Side-chain changes in a minibinder against a Kiloniella tetratricopeptide repeat protein

The target is a tetratricopeptide repeat protein from Kiloniella, possibly a single domain of it. Its site is mostly helical, with a patch rich in methionine and other hydrophobic side chains, and several glutamates around it.

Target sequence: MKPFFASLLIFIAQIFCSPLQAADLDKGKTALIRGDYPAALTELTPLAEQGNATAQYYLGVMYKEGQGVAPDDALSHQWLTKSAVNGEAQAQMMLGMMYHFGSGVEENMDTARKWYQLAADQGLEEAQTVLVIIAE

The designs form a ranked series of variants of an 80-residue helical minibinder. Every structure and binding outcome here comes from prediction, and none from measurement.

Starting binder sequence: LEEQFREVEELLEELKRKHREAGGRKSLMHVRFAAKLFEKVKRMIEKAEREGMTEEVRRELEEIMRLVKRLLQRFIAMLQ

Backbone model:
């Protein structure tokens, strides 16, 4: 199979194999909960590279917290940004907190508020709460 | 109002305890954030006490504490 056909087939499979991707994500999440970080990396990294926003969020958190990897704020911020751009509300909340406190980035409340608002618009109660508190 | 503040304080202490039990790295950012929010609420209450607590201000503080309590409960659940 030629490389460009393999890429097209992968794209098509991703569209038609969403239940399989969900099952692989669940394996990665389960491994994280159990503290099996090598297994979590094995399951989550391919999904994150394929654009799965939730897998990107989990990798970003793993690099932020040093779970199975050395802590790396730059790589964490890169994964969390990809996740947030792809619509993961938890990643949007996490970026909001990073800019709010200058964690791995320069503090910027305007940027933090924009990320909190995106998460709140998706119904994330944590972000809705934060927006109420910082409006005071 | 005093009872609600005590409930928030207890939830923050529960969050900190569960964080330590999880090894002190899991959800560290959420714990730090929760502690900062708690301090902000504490300062808001102290300001209201100094400036005179109207019924409107009291209701606002009670709503904020209810929201913070729900947020802390979700952060505790993330450490499960």
């Amino acid at each position: 199979m030629k490389p460009f056909f393999a890429s097209l087939l992968i794209f098509i499979a991703q569209i038609f194999c969403s239940p399989l991707q969900a099952a692989d994500l669940d394996k990665g999440k389960t491994a994280l909960i159990r503290g099996d970080y090598p297994a979590a990396l094995t399951e989550l990294t391919p999904l994150a590279e394929q654009g799965n926003a939730t897998a990107q969020y989990y990798l970003g958190v793993m690099y932020k917290e040093g779970q199975g990897v050395a802590p790396d704020d730059a790589l964490s911020h890169q994964w969390l940004t990809k996740s947030a751009v792809n619509g993961e509300a938890q990643a949007q909340m996490m970026l909001g907190m990073m800019y709010h406190f200058g964690s791995g980035v320069e503090e910027n409340m305007d940027t933090a508020r924009k990320w909190y608002q995106l998460a709140a618009d998706q119904g994330l109660e944590e972000a809705q709460t934060v927006l109420v508190i910082i409006a005071e | 109002l005093e009872e609600q503040f005590r409930e928030v304080e207890e939830l923050l202490e529960e969050l900190k305890r569960k964080h330590r039990e999880a090894g002190g790295r899991k959800s560290l950012m959420h714990v730090r954030f929760a502690a900062k929010l708690f301090e902000k609420v504490k300062r808001m209450i102290e300001k209201a006490e100094r400036e005179g607590m109207t019924e409107e201000v009291r209701r606002e503080l009670e709503e904020i504490m209810r929201l913070v309590k729900r947020l802390l409960q979700r952060f505790i659940a993330m450490l499960q």

In the starting model, a binder loop carrying R25 and S27 meets target E65. The binder's second helix lays M29, H30, F33, K36 and L37 across a surface that includes target M94, M97, F101, V130 and I133. Its third helix runs beside target T129 and V132, and pairs R70 and R74 with target E125 and E126. Each trial makes one change to the binder and compares the result with the best design so far.

1. L67A shortens a third-helix leucine that rests against target V132. In the prediction, L67A appears to have little effect on binding, so the starting design stays. The alanine touches target T129, while binder I64 picks up target V132 and I133. This neighbor may make up for what the leucine supplied.

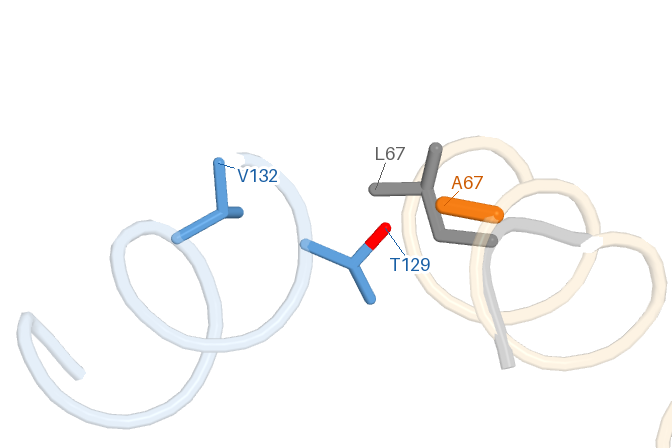
L67A beside target T129 and V132, with the old side chain in gray, the new one in orange and target residues in blue. In every panel, a dashed line is a polar contact in that particular model; some don't hold up in repeat predictions, and the text doesn't count them.

2. K26I replaces a loop lysine that only grazes target E65 and Q67. When K26I is introduced into the best design so far, predicted binding declines sharply, and the change is dropped. The variant cannot be placed reliably on the target. The lysine's sparse contacts do not explain this, although its charge may complement target E65 from a distance.

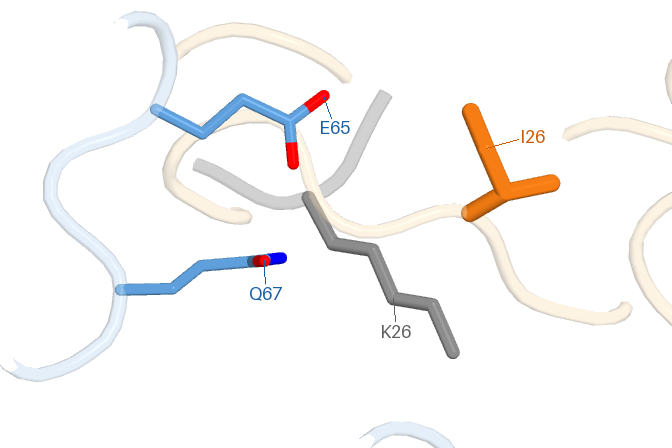
K26I near target E65 and Q67, with the variant laid onto the earlier design's pose.

3. R25K alters a loop arginine that hydrogen-bonds to the backbone of target E65 and leans on target P71. Computed binding with R25K worsens, and the arginine is retained. No dependable bound arrangement emerges. Since lysine keeps the positive charge, the reach and hydrogen-bonding geometry of arginine probably matter here.

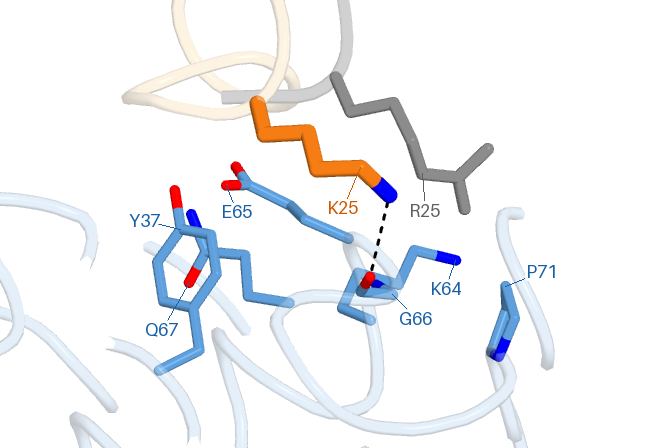
R25K with target Y37, K64, E65, G66, Q67 and P71.

4. K36Y puts an aromatic ring in place of a second-helix lysine lying against target F101. The sequence containing K36Y is predicted to bind more tightly and becomes the best design so far. The tyrosine keeps target F101 and adds target H100 and I134. Elsewhere, binder M29 trades target M98 for K64, binder I64 gains target I133, binder F75 gains target E126, and binder L67 loses target V132. The benefit may come from the ring's broader coverage, from these shifts across the interface, or from both.

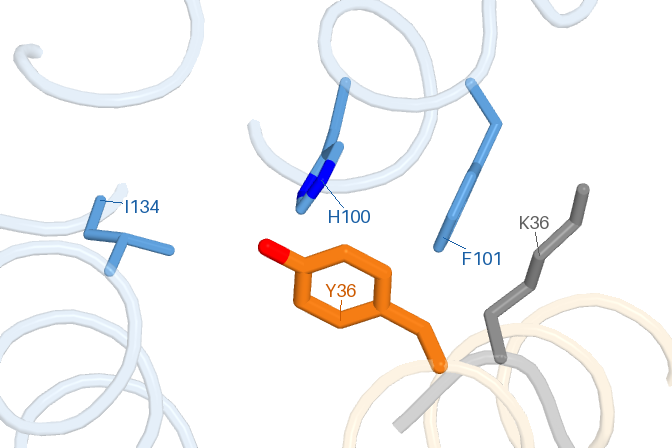
K36Y with target H100, F101 and I134.

5. M29S trims a second-helix methionine nestled among target K64, M94, M97, F101 and S103. The M29S variant's predicted affinity sinks below that of the best design so far, so methionine stays. Serine only brushes target K64, M94 and M97, and binder M44 loses target E136. The short side chain probably leaves this part of the site underfilled.

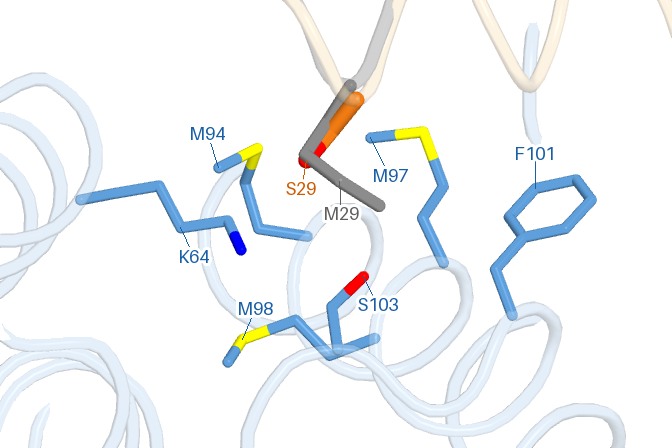
M29S among target K64, M94, M97, M98, F101 and S103.

6. F75P replaces a third-helix phenylalanine that contacts target E126. Swapping in F75P is expected to leave a much weaker binder, and it is not kept. The model finds no convincing placement for the variant. Proline lacks the backbone hydrogen that a helix needs, so it may distort this segment as well as removing the ring's contact.

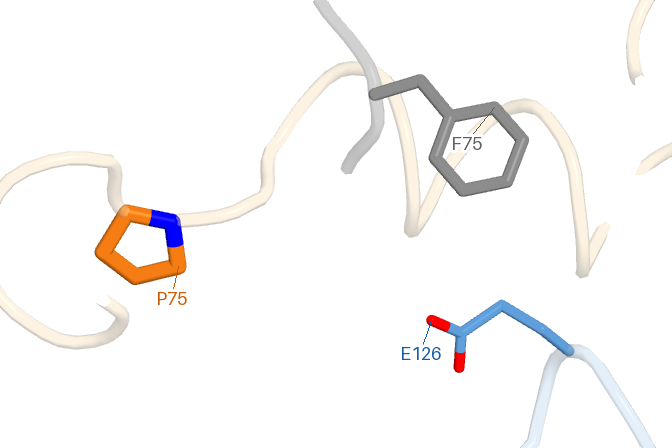
F75P near target E126, with the variant superimposed on the earlier design's pose.

7. L37Y enlarges a second-helix leucine that sits on target I133. L37Y appears to impair modelled binding and is set aside. The tyrosine touches target H100, I133 and I134, while binder L67 gains target V132 and binder V68 gains target I133. However, binder K40 and I64 both lose target I133. The ring may therefore make its new contacts at the cost of a better fit among its neighbors.

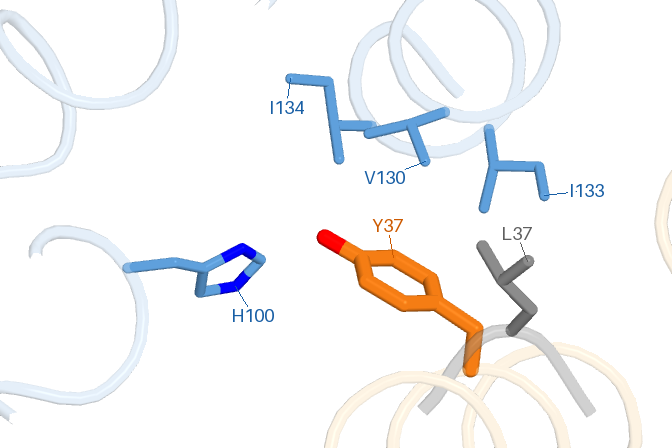
L37Y with target H100, V130, I133 and I134.

8. L67A returns, now in the design carrying K36Y, where the leucine scarcely reaches target T129. When L67A is introduced here, predicted binding improves, and the change is carried forward. The alanine makes only glancing contact with target E125 and T129, so new packing does not explain the gain. Perhaps a leucine that no longer engages target V132 is merely bulk in the way. The contrast with trial 1 suggests that a change's value depends on the residues already present.

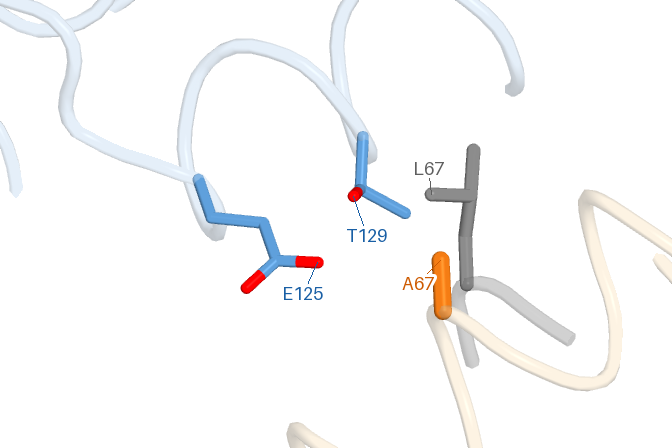
L67A with target E125 and T129.

9. R70W replaces the third-helix arginine that forms a salt bridge with target E125. Predicted binding with R70W worsens greatly, and the arginine stays. Tryptophan still lies against the glutamate but cannot pair with its charge. A large ring seems a poor substitute for a cation at this acidic part of the site.

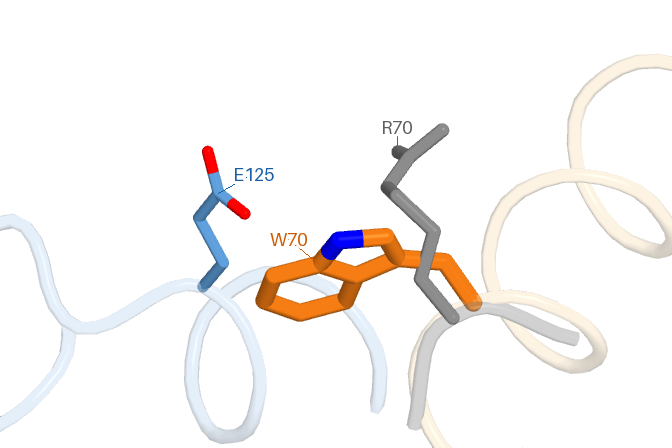
R70W beside target E125.

10. R25M changes the loop arginine, which at this stage hydrogen-bonds to the backbone of target K64 and contacts target E65 and P71. The sequence containing R25M is computed to bind more loosely and is discarded. Methionine keeps just a faint touch on target E65. Together with R25K, this suggests that neither length nor charge alone replaces arginine's guanidinium group.

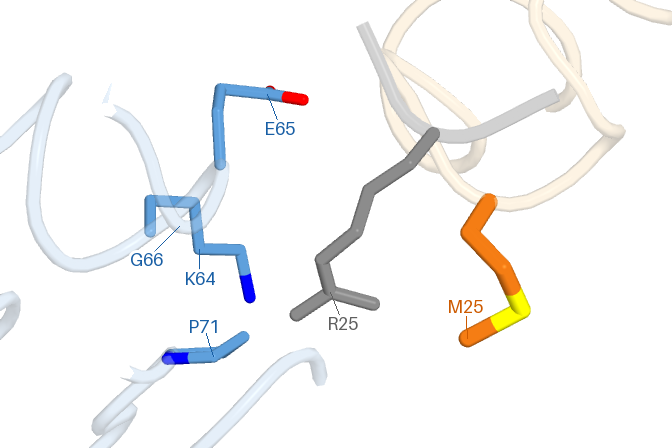
R25M with target K64, E65, G66 and P71.

11. K26M puts an uncharged chain of similar length in place of the loop lysine that skims target E65 and Q67. The K26M variant's predicted affinity falls far below that of the best design so far, and lysine is kept. Methionine settles against target V61 and M94, and its backbone hydrogen-bonds to target E65. Meanwhile, binder S27 loses its own backbone bond to that glutamate, and binder R25 leaves target P71. As with isoleucine, a hydrophobic residue here may upset the way the loop meets the target.

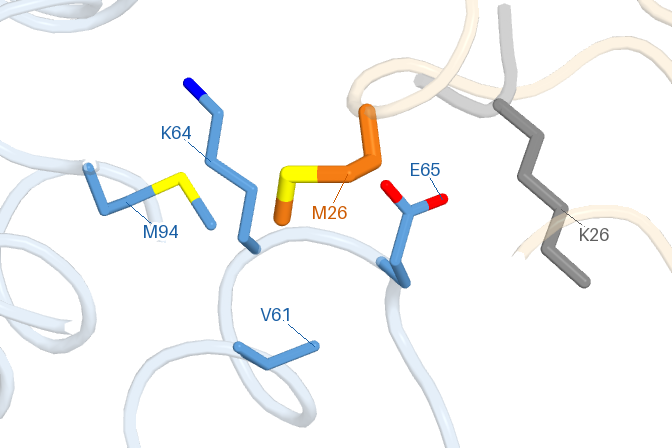
K26M with target V61, K64, E65 and M94, with the old binder laid onto the new pose.

12. R74Y removes a third-helix arginine that now forms salt bridges with both target E125 and E126. Swapping in R74Y is predicted to make the binder far weaker, so the change is rejected. The variant's position on the target is uncertain. The likely cost, as at binder position 70, is the loss of a positive charge facing these glutamates.

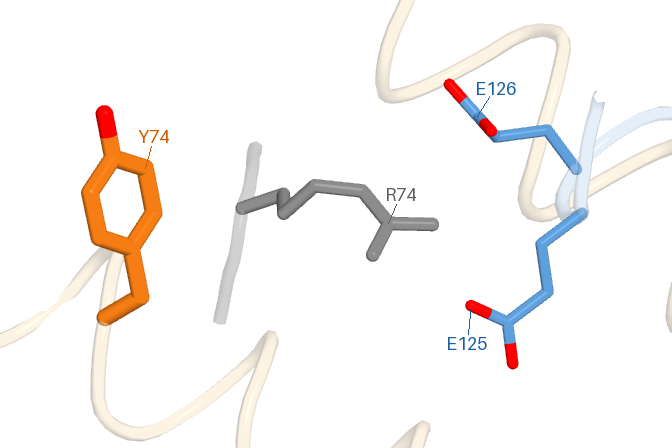
R74Y near target E125 and E126, with the variant placed in the earlier design's pose.

13. F33L reduces a second-helix phenylalanine surrounded by target M93, M97, F101 and V130. F33L appears to improve predicted binding greatly, and it joins K36Y and L67A in the best design so far. Leucine retains target M97, F101 and V130 and gives up target M93. The contacts alone do not account for the gain, but a smaller hydrophobic side chain may let the helix seat more comfortably.

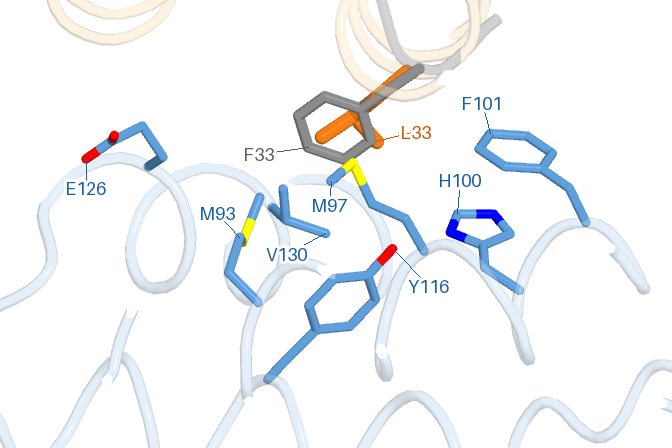
F33L among target M93, M97, H100, F101, Y116, E126 and V130.

14. K40Y replaces a second-helix lysine that lies along target I133. When K40Y is introduced, computed binding declines, and the lysine stays. Tyrosine keeps that contact, but binder L37, M44 and I64 lose target V130, E136 and V132, respectively. The rigid ring may push the neighboring surfaces apart without finding a new partner.

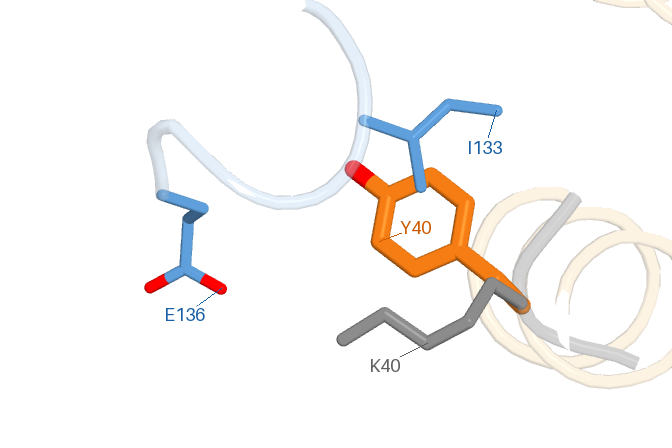
K40Y with target I133 and E136.

15. Y36M exchanges the tyrosine resting on target H100 and F101 for a flexible hydrophobic chain. Modelled binding with Y36M worsens markedly, and tyrosine is retained. The predicted complex is too uncertain for contacts to explain the loss. Hydrophobicity alone seems insufficient at this position.

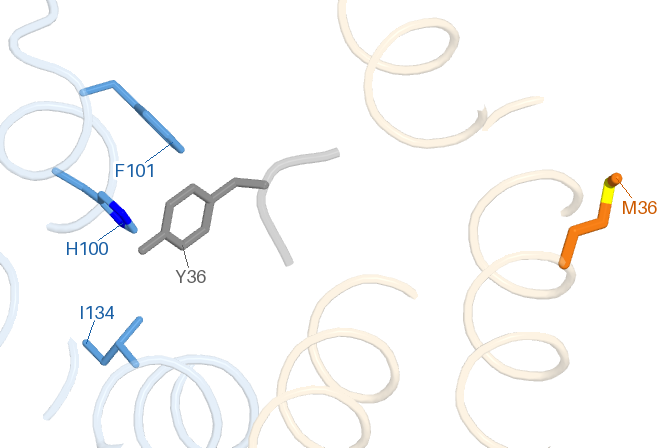
Y36M near target H100, F101 and I134, with the variant overlaid on the earlier design's pose.

16. M29Q puts a polar side chain in place of the methionine that touches target K64, M94, M97, F101 and S103. The sequence containing M29Q is predicted to bind about as tightly, and the best design so far is unchanged. Glutamine stays against target K64, M94 and M97 and hydrogen-bonds to target S103. Set beside M29S, this suggests that reach matters more than strict hydrophobicity, with the hydrogen bond perhaps offsetting the lost contact with target F101.

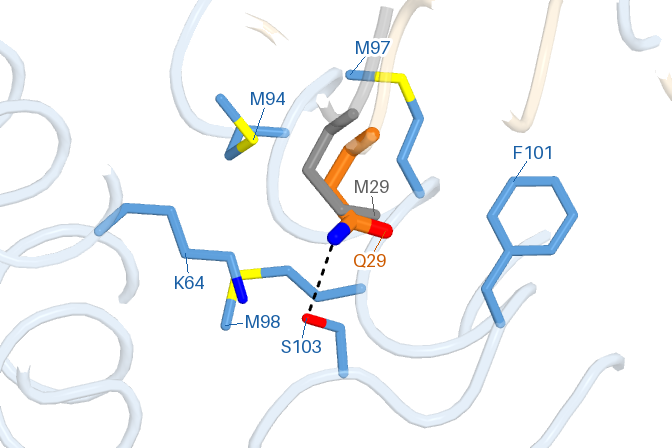
M29Q among target K64, M94, M97, M98, F101 and S103.

17. Y36T puts a small, branched residue where tyrosine meets target H100 and F101. The Y36T variant's predicted affinity stays roughly level with that of the best design so far, which keeps its tyrosine. Threonine holds only target F101, and binder M29 loses target M94. A ring thus seems dispensable, at least with F33L present. Tyrosine and threonine both carry a hydroxyl and are less flexible than lysine or methionine, but the contacts do not show whether either property is responsible.

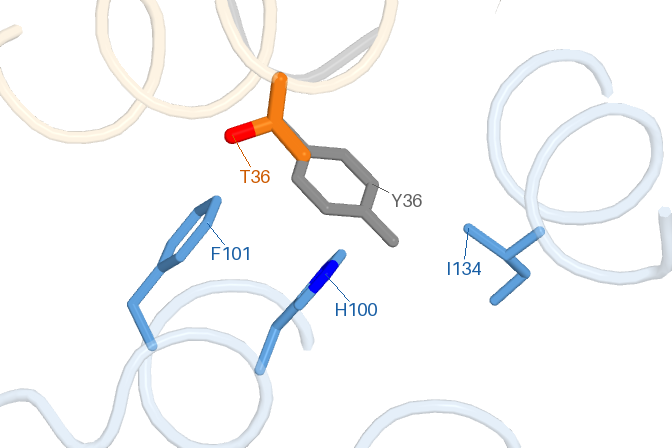
Y36T with target H100, F101 and I134.

18. L33Q places an amide where leucine sits among target M97, F101 and V130. Swapping in L33Q is expected to give a weaker binder, so leucine remains. Glutamine keeps those neighbors and hydrogen-bonds to target Y116, while binder R32 gains a hydrogen bond to the backbone of target F101. These bonds probably fail to repay the cost of moving a polar group from water into hydrophobic surroundings.

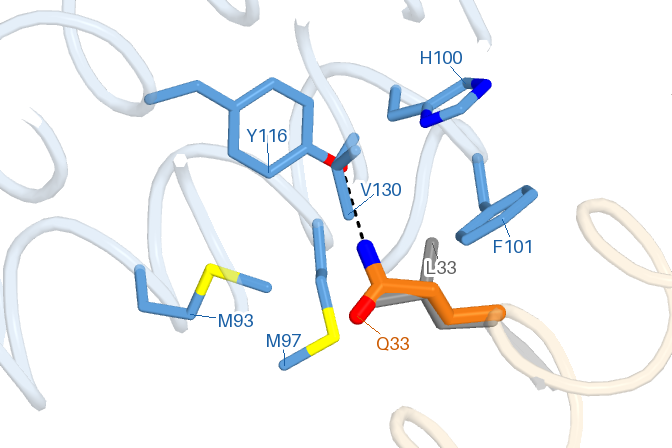
L33Q among target M93, M97, H100, F101, Y116 and V130.

19. R32E reverses the charge of a second-helix arginine that leans on target F101. R32E appears to leave predicted binding essentially unaffected and is not adopted. Glutamate touches the same ring, while binder M29 exchanges target F101 for M98. The contact at binder position 32 probably depends little on charge.

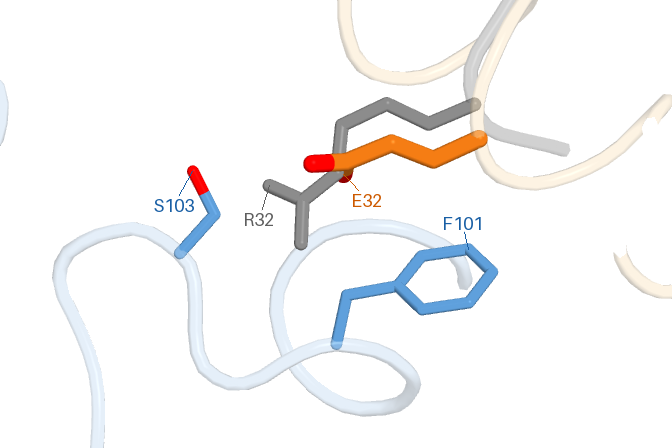
R32E with target F101 and S103.

The best design overall is the one from trial 13, which carries F33L, K36Y and L67A. Its predicted binding is far better than that of the starting design, and its interface is modelled with confidence.

Final binder sequence: LEEQFREVEELLEELKRKHREAGGRKSLMHVRLAAYLFEKVKRMIEKAEREGMTEEVRRELEEIMRAVKRLLQRFIAMLQ

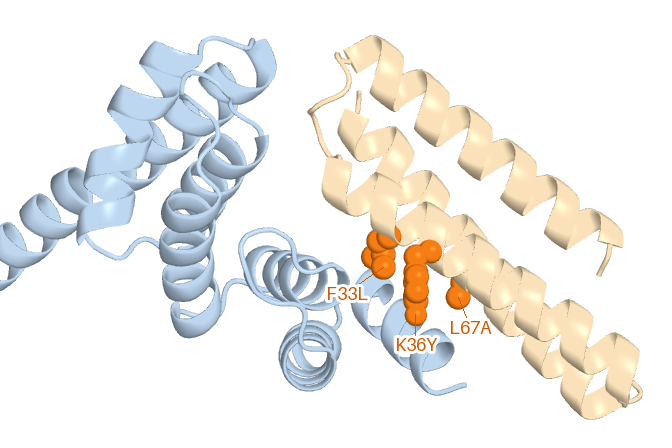
The whole final complex, with the target in pale blue, the binder in pale orange and the side chains changed by F33L, K36Y and L67A as orange spheres.

Against this target, the predictions favor a second helix that fits the surface around target M97, F101, V130 and I133 without excess bulk. At binder position 33 they prefer a medium-sized hydrophobic residue, leucine, to either phenylalanine or glutamine. Binder position 29 calls for reach, which methionine or glutamine supplies and serine lacks. At binder position 36, tyrosine outranks lysine and threonine does about as well as tyrosine, whereas methionine is strongly disfavored. Binder L37 and K40 both fare better than tyrosine in their place, and binder position 32 accepts either charge.

Around this core, the predictions favor positive residues near the target's glutamates: binder R70 and R74 opposite target E125 and E126, and binder R25 and K26 in the loop by target E65. They also favor a small residue at binder position 67 once K36Y is present. They argue against aromatic replacements for the salt-bridging arginines, hydrophobic residues at binder positions 25 and 26, lysine in place of binder R25, and proline at binder position 75 in the third helix.